Student: The target is a bacterial DUF2442 domain-containing protein. Its site combines strands and loops rich in acidic and aromatic residues.

Target: MIPATINITAAEQVGDYALRLSFDDGTVQTVDFKPFLSLSRHPAIRAYLEPERFAGFSIEYGELVWGDYDLCFPIADLYRNRLMSDTELEAAA

Starting antibody Fv: VH: EVQLVQSGAEVKKPGASVKVSCKASGYDFTKYPIHWVRQAPGQGLEWIGYIRALFDRITYRRKFQGRVTMTADTSTSTVYMELSSLRSEDTAVYYCARRLRKGAGFAYWGQGTLVTVSS VL: DVQVTQSPSSLSASVGDRVTITCRSSQSNSNPHVPETFSWYLHKPGKAPQLLIYEASTRASGVPDRFSGSGSGTDFTLTISSLQPEDFATYYCQQEFGNIDTFGQGTKVEIK

The predicted pose of the binder on its target:
């Protein structure tokens, strides 16, 4: 099977740490980043809990990126809206 | 120091393919995209596309779609650009380049690789 | 497709002259949270391009004060306030828009 290339074409902040992402195949996902940011133990990642830093997202060459490539995610995880495993989500509860 | 070192000049016949390498050093290779730009004799600069090794993000200018393939080898910090079905108008100096930082201009350039396509 | 039109295509000038090169893009970046993605380069035969200006108006490290960039939206300008012998070269503008980088056609600055 030839791998499909998928790109993010637009991103809109729709909550404190939630973005609506549009993909070039017409798919739309609303992704909540709060659990990932809150559970991270890396200070550089947790810095994006500051609202102005989180608002500084951009789309570069179909990829969602913050900072100088400091925070980014595999596009498949964004496309499937699965940034964290069920185990990680249960630990957050 | 950021450095980009390219493979040597190539002479090819029409219809062949060429694969140019760009070895990066002095930074986290997977973090930043590597772009490819060419200049044919007497012509301006032309952007071909980019590859970002982290997450395998690749984009080509439409003109080159179907003829260009970019790959990365993270173990050697090297990107490759392969251009197939060569024509005489593909004769050019090919550069790899990296931005100063996200959103900025291309601050770091390879030395260039002359590809000559002649019968 | 983005079109980036650079003018003039060439010009003749003397050392000490003020030189102005313009670029016009068919598209404007619309994201207010991202700086302009517009840059200027100097290119001499046999050498790699050299970044002069990025984000429309920021000089790259080591670039002399005589080089300045301005503009926003679709219209951008490179100014060389007093041309020096080493400034005779070809100049390119470049815009990133919609995941694509596009260069202007170039402006050759020649000795008068």
């Amino acid at each position: 099977m030839i791998p499909a290339t998928i790109n993010i074409t637009a991103a809109e902040q729709v909550g404190d740490y939630a973005l609506r992402l549009s993909f070039d195949d017409g798919t739309v996902q609303t992704v909540d980043f709060k659990p990932f940011l809150s559970l991270s133990r890396h200070p550089a990642i947790r810095a994006y809990l500051e609202p102005e830093r989180f608002a500084g997202f951009s789309i570069e060459y179909g990829e969602l990126v913050w900072g100088d490539y400091d925070l980014c995610f595999p596009i498949a995880d964004l496309y499937r809206n699965r940034l964290m495993s069920d185990t990680e989500l249960e630990a957050a509860a | 120091e950021v450095q980009l070192v390219q493979s040597g000049a190539e002479v090819k016949k029409p219809g062949a393919s060429v694969k140019v390498s760009c070895k990066a050093s002095g930074y986290d290779f997977t973090k930043y995209p590597i772009h490819w730009v060419r200049q044919a004799p007497g012509q301006g600069l032309e952007w071909i596309g980019y590859i970002r090794a982290l997450f395998d993000r690749i984009t080509y200018r439409r003109k080159f779609q179907g003829r260009v393939t970019m790959t990365a080898d993270t173990s050697t910090s090297t990107v490759y650009m392969e251009l197939s079905s060569l024509r005489s108008e593909d004769t050019a100096v090919y550069y790899c380049a990296r931005r100063l930082r996200k959103g900025a201009g291309f601050a770091y350039w390879g030395q260039g690789t002359l590809v000559t396509v002649s019968s | 497709d983005v079109q980036v039109t650079q003018s003039p295509s060439s010009l003749s000038a003397s050392v000490g002259d003020r030189v102005t090169i313009t670029c016009r893009s068919s598209q404007s970046n619309s994201n207010p949270h991202v700086p302009e993605t517009f840059s200027w380069y100097l290119h001499k035969p046999g050498k790699a391009p050299q970044l002069l200006i990025y984000e429309a108006s920021t000089r790259a490290s080591g670039v002399p004060d005589r080089f300045s960039g301005s503009g926003s939206g679709t219209d951008f300008t490179l100014t060389i306030s007093s041309l020096q012998p080493e400034d005779f070269a070809t100049y390119y503008c470049q815009q990133e828009f919609g995941n694509i980088d596009t260069f202007g056609q170039g402006t050759k600055v020649e000795i008068k």

Tutor: Every structure and change in binding here is predicted, not measured. Binder residues carry HC or LC for heavy or light chain, and unlabelled residues are the target's. Numbering is sequential along each chain.

Student: The first mutant has HC Y32V and LC N99Y. HC Tyr32 hydrogen-bonds to Asp68 and rests against Tyr69, while LC Asn99 bonds to Tyr61's backbone. What happens?

Tutor: It scores far below the start, which remains our baseline. No reliable pose emerges, so lost contacts at Asp68 and crowding near Tyr61 are only possibilities.

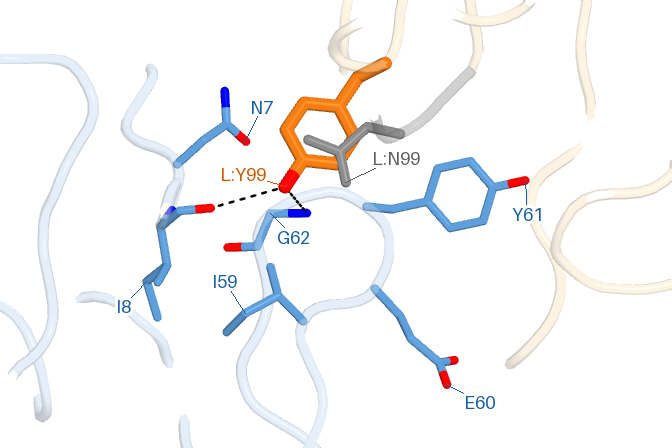
LC N99Y near Asn7, Tyr61 and Gly62, with the old side chain gray, the new orange and target residues blue. Only one of the repeated predictions is pictured each time, with dashes for its possible hydrogen bonds; the discussion ignores those that don't recur across predictions.

Student: What about HC K31Y with HC Y50L? HC Lys31 forms a salt bridge with Asp70, bonds to Asp68's backbone and touches Tyr69. HC Tyr50 lies against Tyr61 and bonds to its backbone.

Tutor: Predicted binding is much worse, and the placement is uncertain. Both edits remove polar contacts, but neither can be blamed alone.

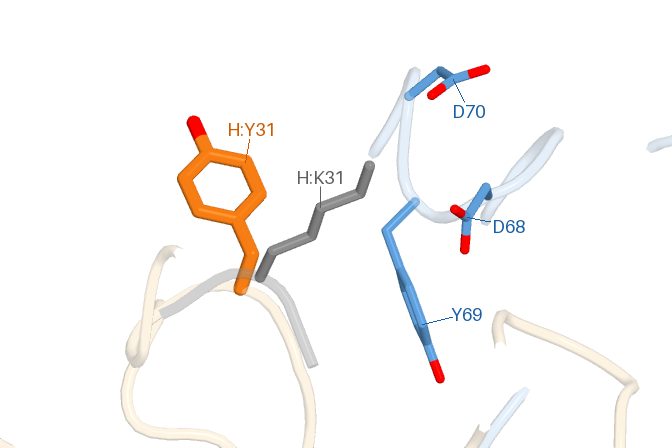
HC K31Y beside Asp68, Tyr69 and Asp70.

Student: HC R52Y replaces a salt bridge partner of Glu63, and LC N99W changes the asparagine against Tyr61. How do they fare?

Tutor: By the model, this mutant is far less likely to bind. It has no dependable pose, though lost charge pairing or excess bulk could be responsible.

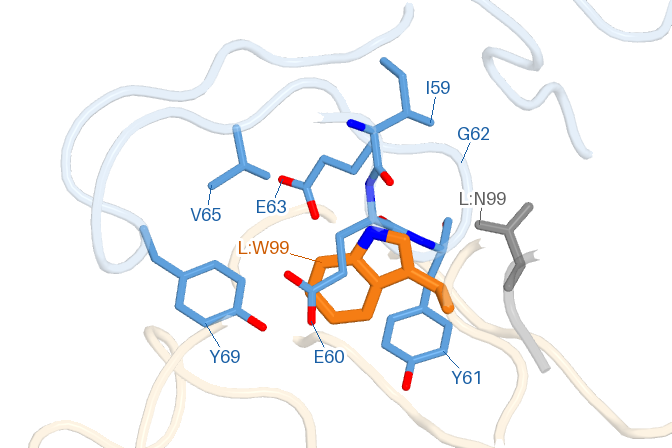
LC N99W overlaid on the baseline pose, near Tyr61, Gly62 and Glu63.

Student: And LC N99D at that same Tyr61 contact, with HC F55G? HC Phe55 sits against Cys72, Phe73 and Pro74.

Tutor: That is a much poorer predicted binder, with no trustworthy structure. Glycine may leave the hydrophobic patch uncovered, and aspartate adds negative charge near an acidic surface.

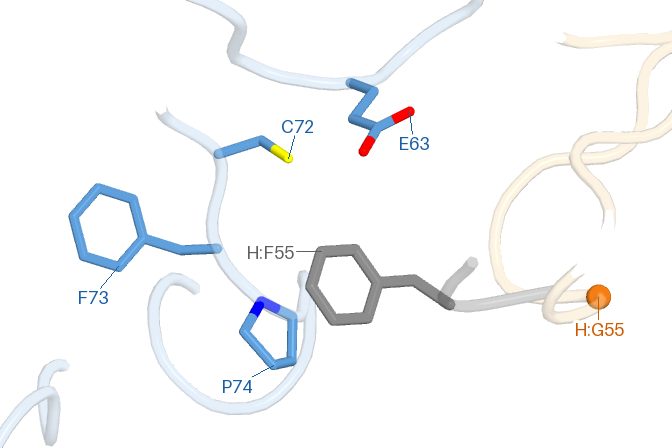
HC F55G overlaid on the baseline pose, by Cys72, Phe73 and Pro74.

Student: Next are HC R99Q and LC H33K. HC Arg99 hydrogen-bonds to Tyr61, and LC His33 makes no lasting contact.

Tutor: This mutant scores above the start and becomes the baseline. HC Gln99 bonds to Tyr69, while LC Lys33 still lacks a steady partner. LC Asp101 now rests against Tyr61, but LC Asn99 loses its backbone bond and LC Glu96 nears the like-charged Glu60. These mixed changes don't clearly explain the gain.

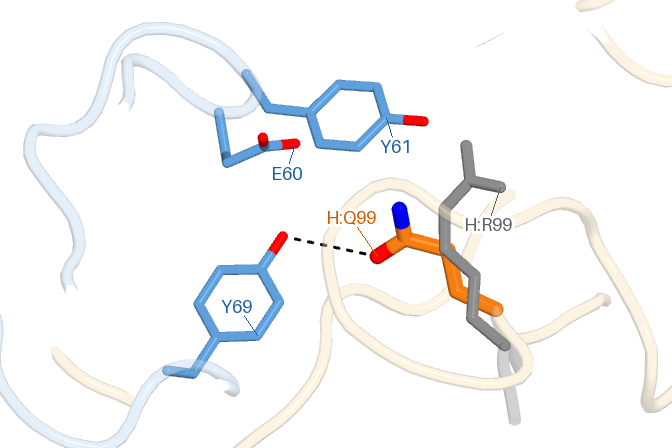
HC R99Q among Glu60, Tyr61 and Tyr69.

Student: What of HC Y50S and HC L54I? The tyrosine holds Tyr61, and the leucine only grazes Cys72.

Tutor: It is expected to be a far weaker binder and cannot be placed reliably. Serine may be too small and polar to support Tyr61, though its effect isn't isolated.

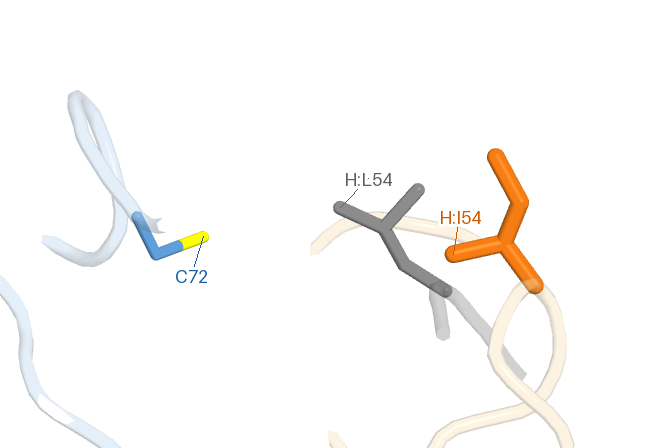
HC L54I overlaid on the baseline pose, near Cys72.

Student: Suppose that tyrosine changes through HC Y50W, alongside LC N99M. LC Asn99 currently touches Asn7 and Tyr61.

Tutor: The pair is predicted to bind better, and both edits join the baseline. HC Trp50 meets Tyr61 without the hydrogen bond, and LC Met99 reaches Asn7, Tyr61 and Gly62. HC Arg57 shifts a backbone bond from Gly62 to Tyr61 and pairs with Glu63. Better nonpolar packing around Tyr61 is a plausible reason.

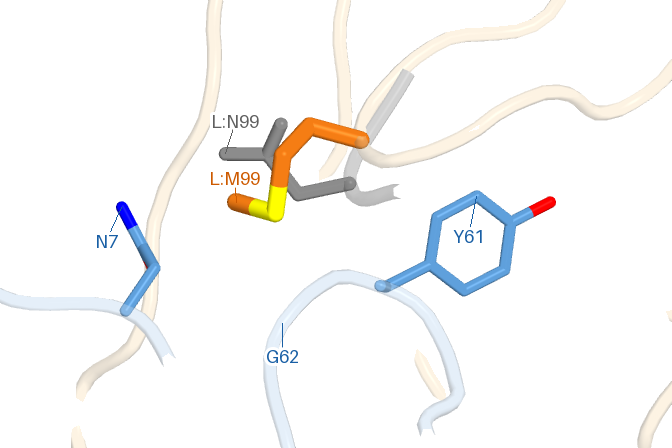
LC N99M with Asn7, Tyr61 and Gly62.

Student: How about HC R101G and LC P35I? The arginine just brushes Asp68, and the proline has no stable contact.

Tutor: This is a better predicted binder, so both edits carry forward. LC Ile35 lies against Ser58 and Glu60 and bonds backbone to backbone with Ile59. LC Lys33 now bonds to the Ala55 and Phe57 backbones, and the HC Gly103 backbone to Glu60. Unlike proline, isoleucine has a backbone NH, which may help the loop pair with the strand. Glycine may let the HC loop settle.

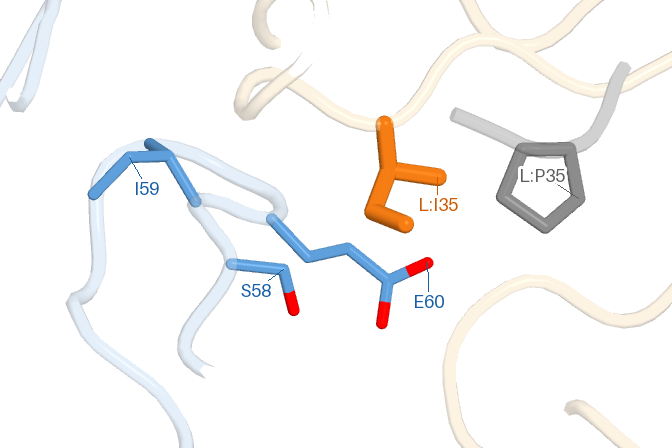
LC P35I along Ser58, Ile59 and Glu60, with the previous binder overlaid on the new pose.

Student: Then LC I35R changes that strand contact, and LC D101Y replaces a hydrogen-bond partner of Tyr61. What follows?

Tutor: The mutant scores far below the baseline, without a credible pose. Either larger side chain might disrupt the fit from Ser58 to Tyr61.

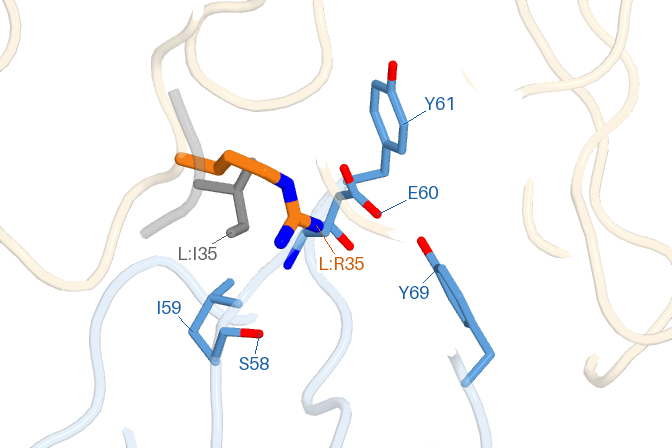
LC I35R overlaid on the baseline pose, near Ser58, Ile59 and Glu60.

Student: Consider HC K31I and HC F55Y. The lysine engages Asp68 through Asp70, and the phenylalanine touches Glu63 and Cys72 through Pro74.

Tutor: Predicted binding is about the same, so the baseline stays. HC Ile31 keeps only Tyr69, and HC Tyr55 keeps Phe73 and Pro74. The Asp70 salt bridge seems dispensable here, although new packing elsewhere on Glu63 and Ala10 may compensate.

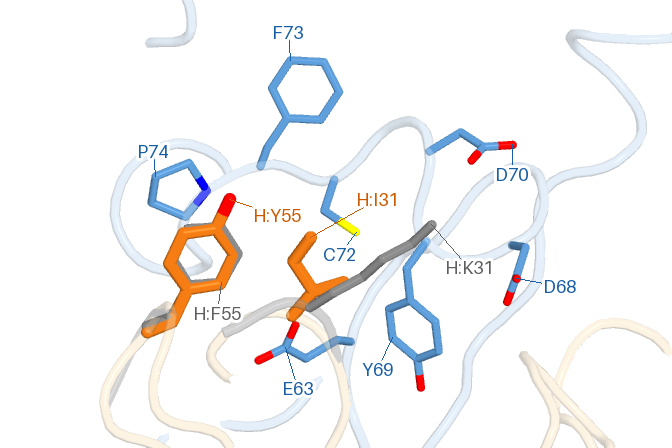
HC K31I and HC F55Y with Tyr69, Asp70, Phe73 and Pro74.

Student: And LC K33E with LC V34L? LC Lys33 contacts Ala55, Phe57 and Ile59, and LC Val34 leans on Ile59.

Tutor: It scores roughly level with the baseline. The lysine's side-chain bonds go, but LC Glu33 keeps the Phe57 packing and the backbone bond with Ile59, which LC Leu34 also touches. Backbone pairing probably matters more than charge here.

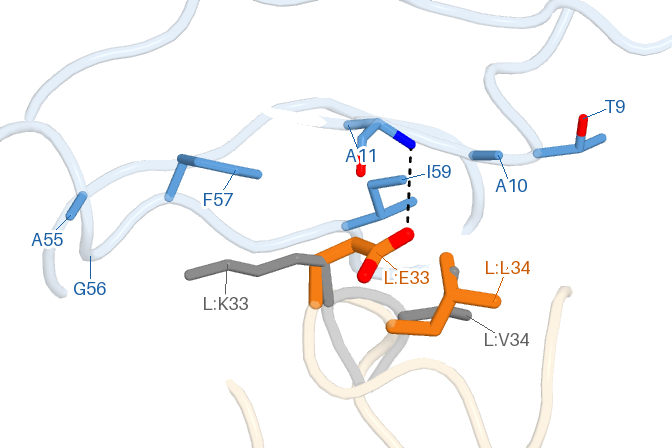
LC K33E and LC V34L near Ala55, Phe57 and Ile59.

Student: What do HC R52E and HC K102L do? HC Arg52 pairs with Glu63. HC Lys102 bonds to Ser58, Gly67 and Asp68 and lies across Val65 and Tyr69.

Tutor: The model makes binding far less likely and offers no reliable pose. Repulsion between HC Glu52 and Glu63 is a reasonable suspect, but the leucine may contribute.

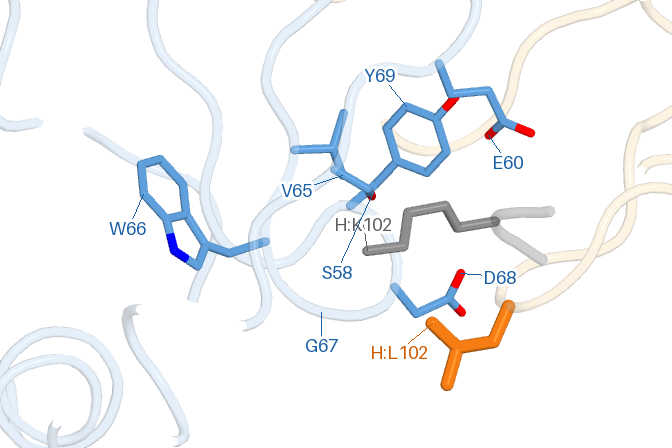
HC K102L overlaid on the baseline pose, near Ser58, Val65 and Tyr69.

Student: Take HC K31M and HC G103S. The lysine bridges to Asp70, and the glycine's backbone bonds to Glu60.

Tutor: A weaker binder is expected. HC Met31 retains only Tyr69, and HC Ser103 hardly reaches Glu60. Since isoleucine was tolerated at HC 31, the lost Glu60 bond is the likelier cause.

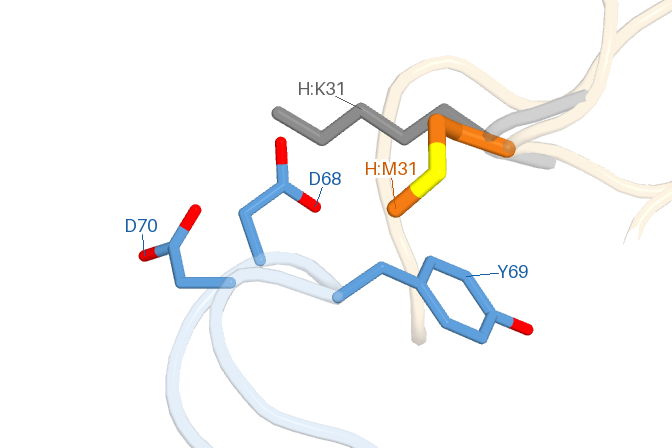
HC K31M beside Asp68, Tyr69 and Asp70.

Student: What about HC W50V and LC E96M? Both old residues touch Tyr61, and LC Glu96 also sits against Glu60.

Tutor: This mutant is about as likely to bind as the baseline, by the model. Both new residues meet Tyr61, so HC 50 need not be aromatic here. Relief of charge repulsion may offset the smaller side chain and HC Lys102's lost bonds to Gly67 and Asp68.

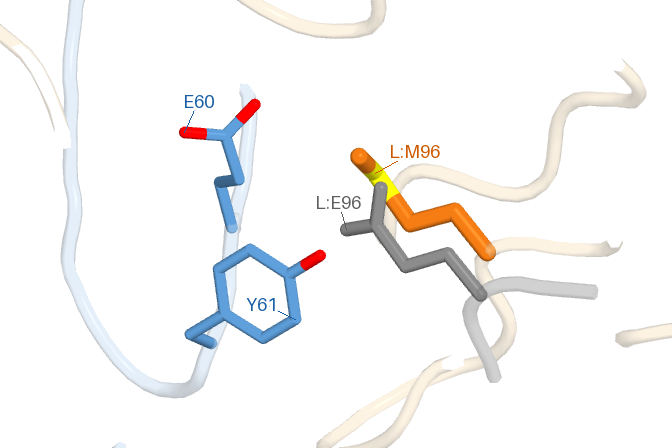
LC E96M next to Glu60 and Tyr61.

Student: Now HC Y32H and HC K102H. The tyrosine holds Asp68 and Tyr69, and the lysine spans Ser58, Val65 and Gly67 through Tyr69.

Tutor: There is little predicted change. HC His32 reproduces the tyrosine's contacts, while HC His102 keeps most of the lysine's and bonds to Glu60, which probably explains the tolerance.

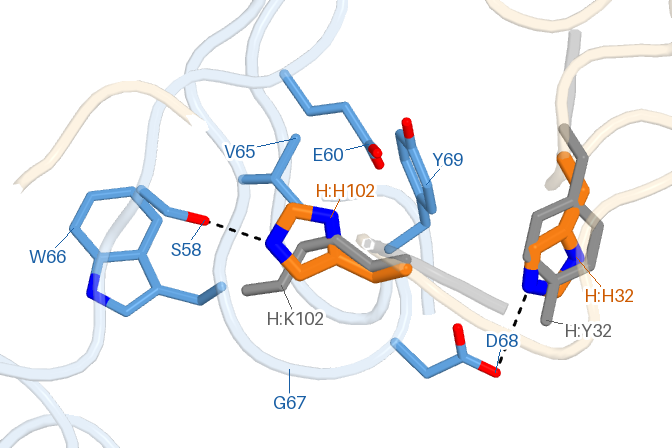
HC Y32H and HC K102H with Ser58, Glu60, Asp68 and Tyr69.

Student: And at those same contacts, HC Y32H with HC K102V?

Tutor: It also scores about even. HC His32 again holds Asp68. HC Val102 loses the Ser58 bond but touches Glu60, Asp68 and Tyr69 and keeps its backbone bond to Asp68. Positive charge seems unnecessary there.

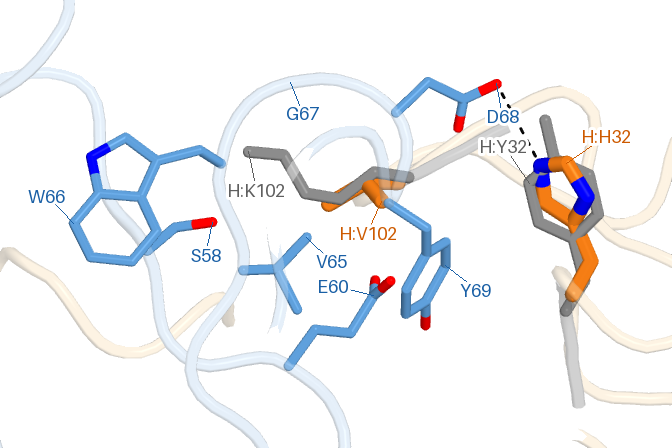
HC Y32H and HC K102V with Glu60, Asp68 and Tyr69.

Student: Which design is best overall?

Tutor: The baseline carrying HC Y50W, R99Q and R101G with LC H33K, P35I and N99M. It is predicted to bind far better than the start, with a confidently modelled interface.

Final design: VH: EVQLVQSGAEVKKPGASVKVSCKASGYDFTKYPIHWVRQAPGQGLEWIGWIRALFDRITYRRKFQGRVTMTADTSTSTVYMELSSLRSEDTAVYYCARQLGKGAGFAYWGQGTLVTVSS VL: DVQVTQSPSSLSASVGDRVTITCRSSQSNSNPKVIETFSWYLHKPGKAPQLLIYEASTRASGVPDRFSGSGSGTDFTLTISSLQPEDFATYYCQQEFGMIDTFGQGTKVEIK

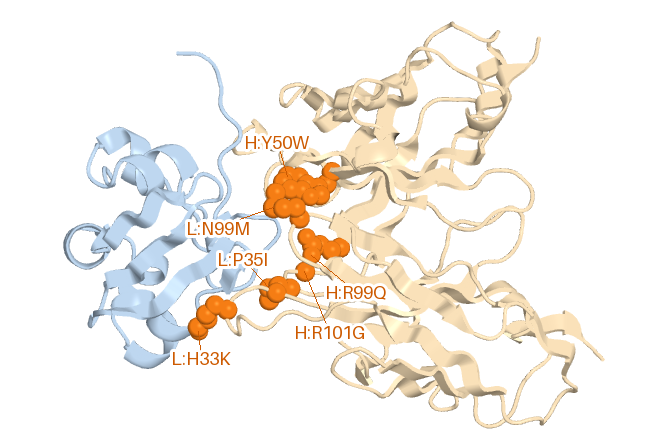
The final complex, with the target pale blue, the binder pale orange and side chains that differ from the start as orange spheres.

Student: So what does this target want from a binder?

Tutor: The predictions favor nonpolar packing around Tyr61, from tryptophan or valine at HC 50 and methionine at LC 99, plus a hydrogen bond from LC Asp101. They favor backbone bonds to the Ile59–Glu60 strand, through LC 33, LC Ile35 and HC Gly103. Elsewhere, they support HC Arg52 opposite Glu63, an aromatic at HC 55 over Phe73 and Pro74, and a hydrogen-bonding ring at HC 32 for Asp68. The lysines at HC 31, HC 102 and LC 33 accept some replacements.

They disfavor mutants with aromatics or aspartate at LC 99, serine or leucine at HC 50, lost positive charge at HC 52, glycine at HC 55, or added bulk at LC 35, LC 101 or HC 103. Because the edits come in pairs, each single-position preference remains an inference.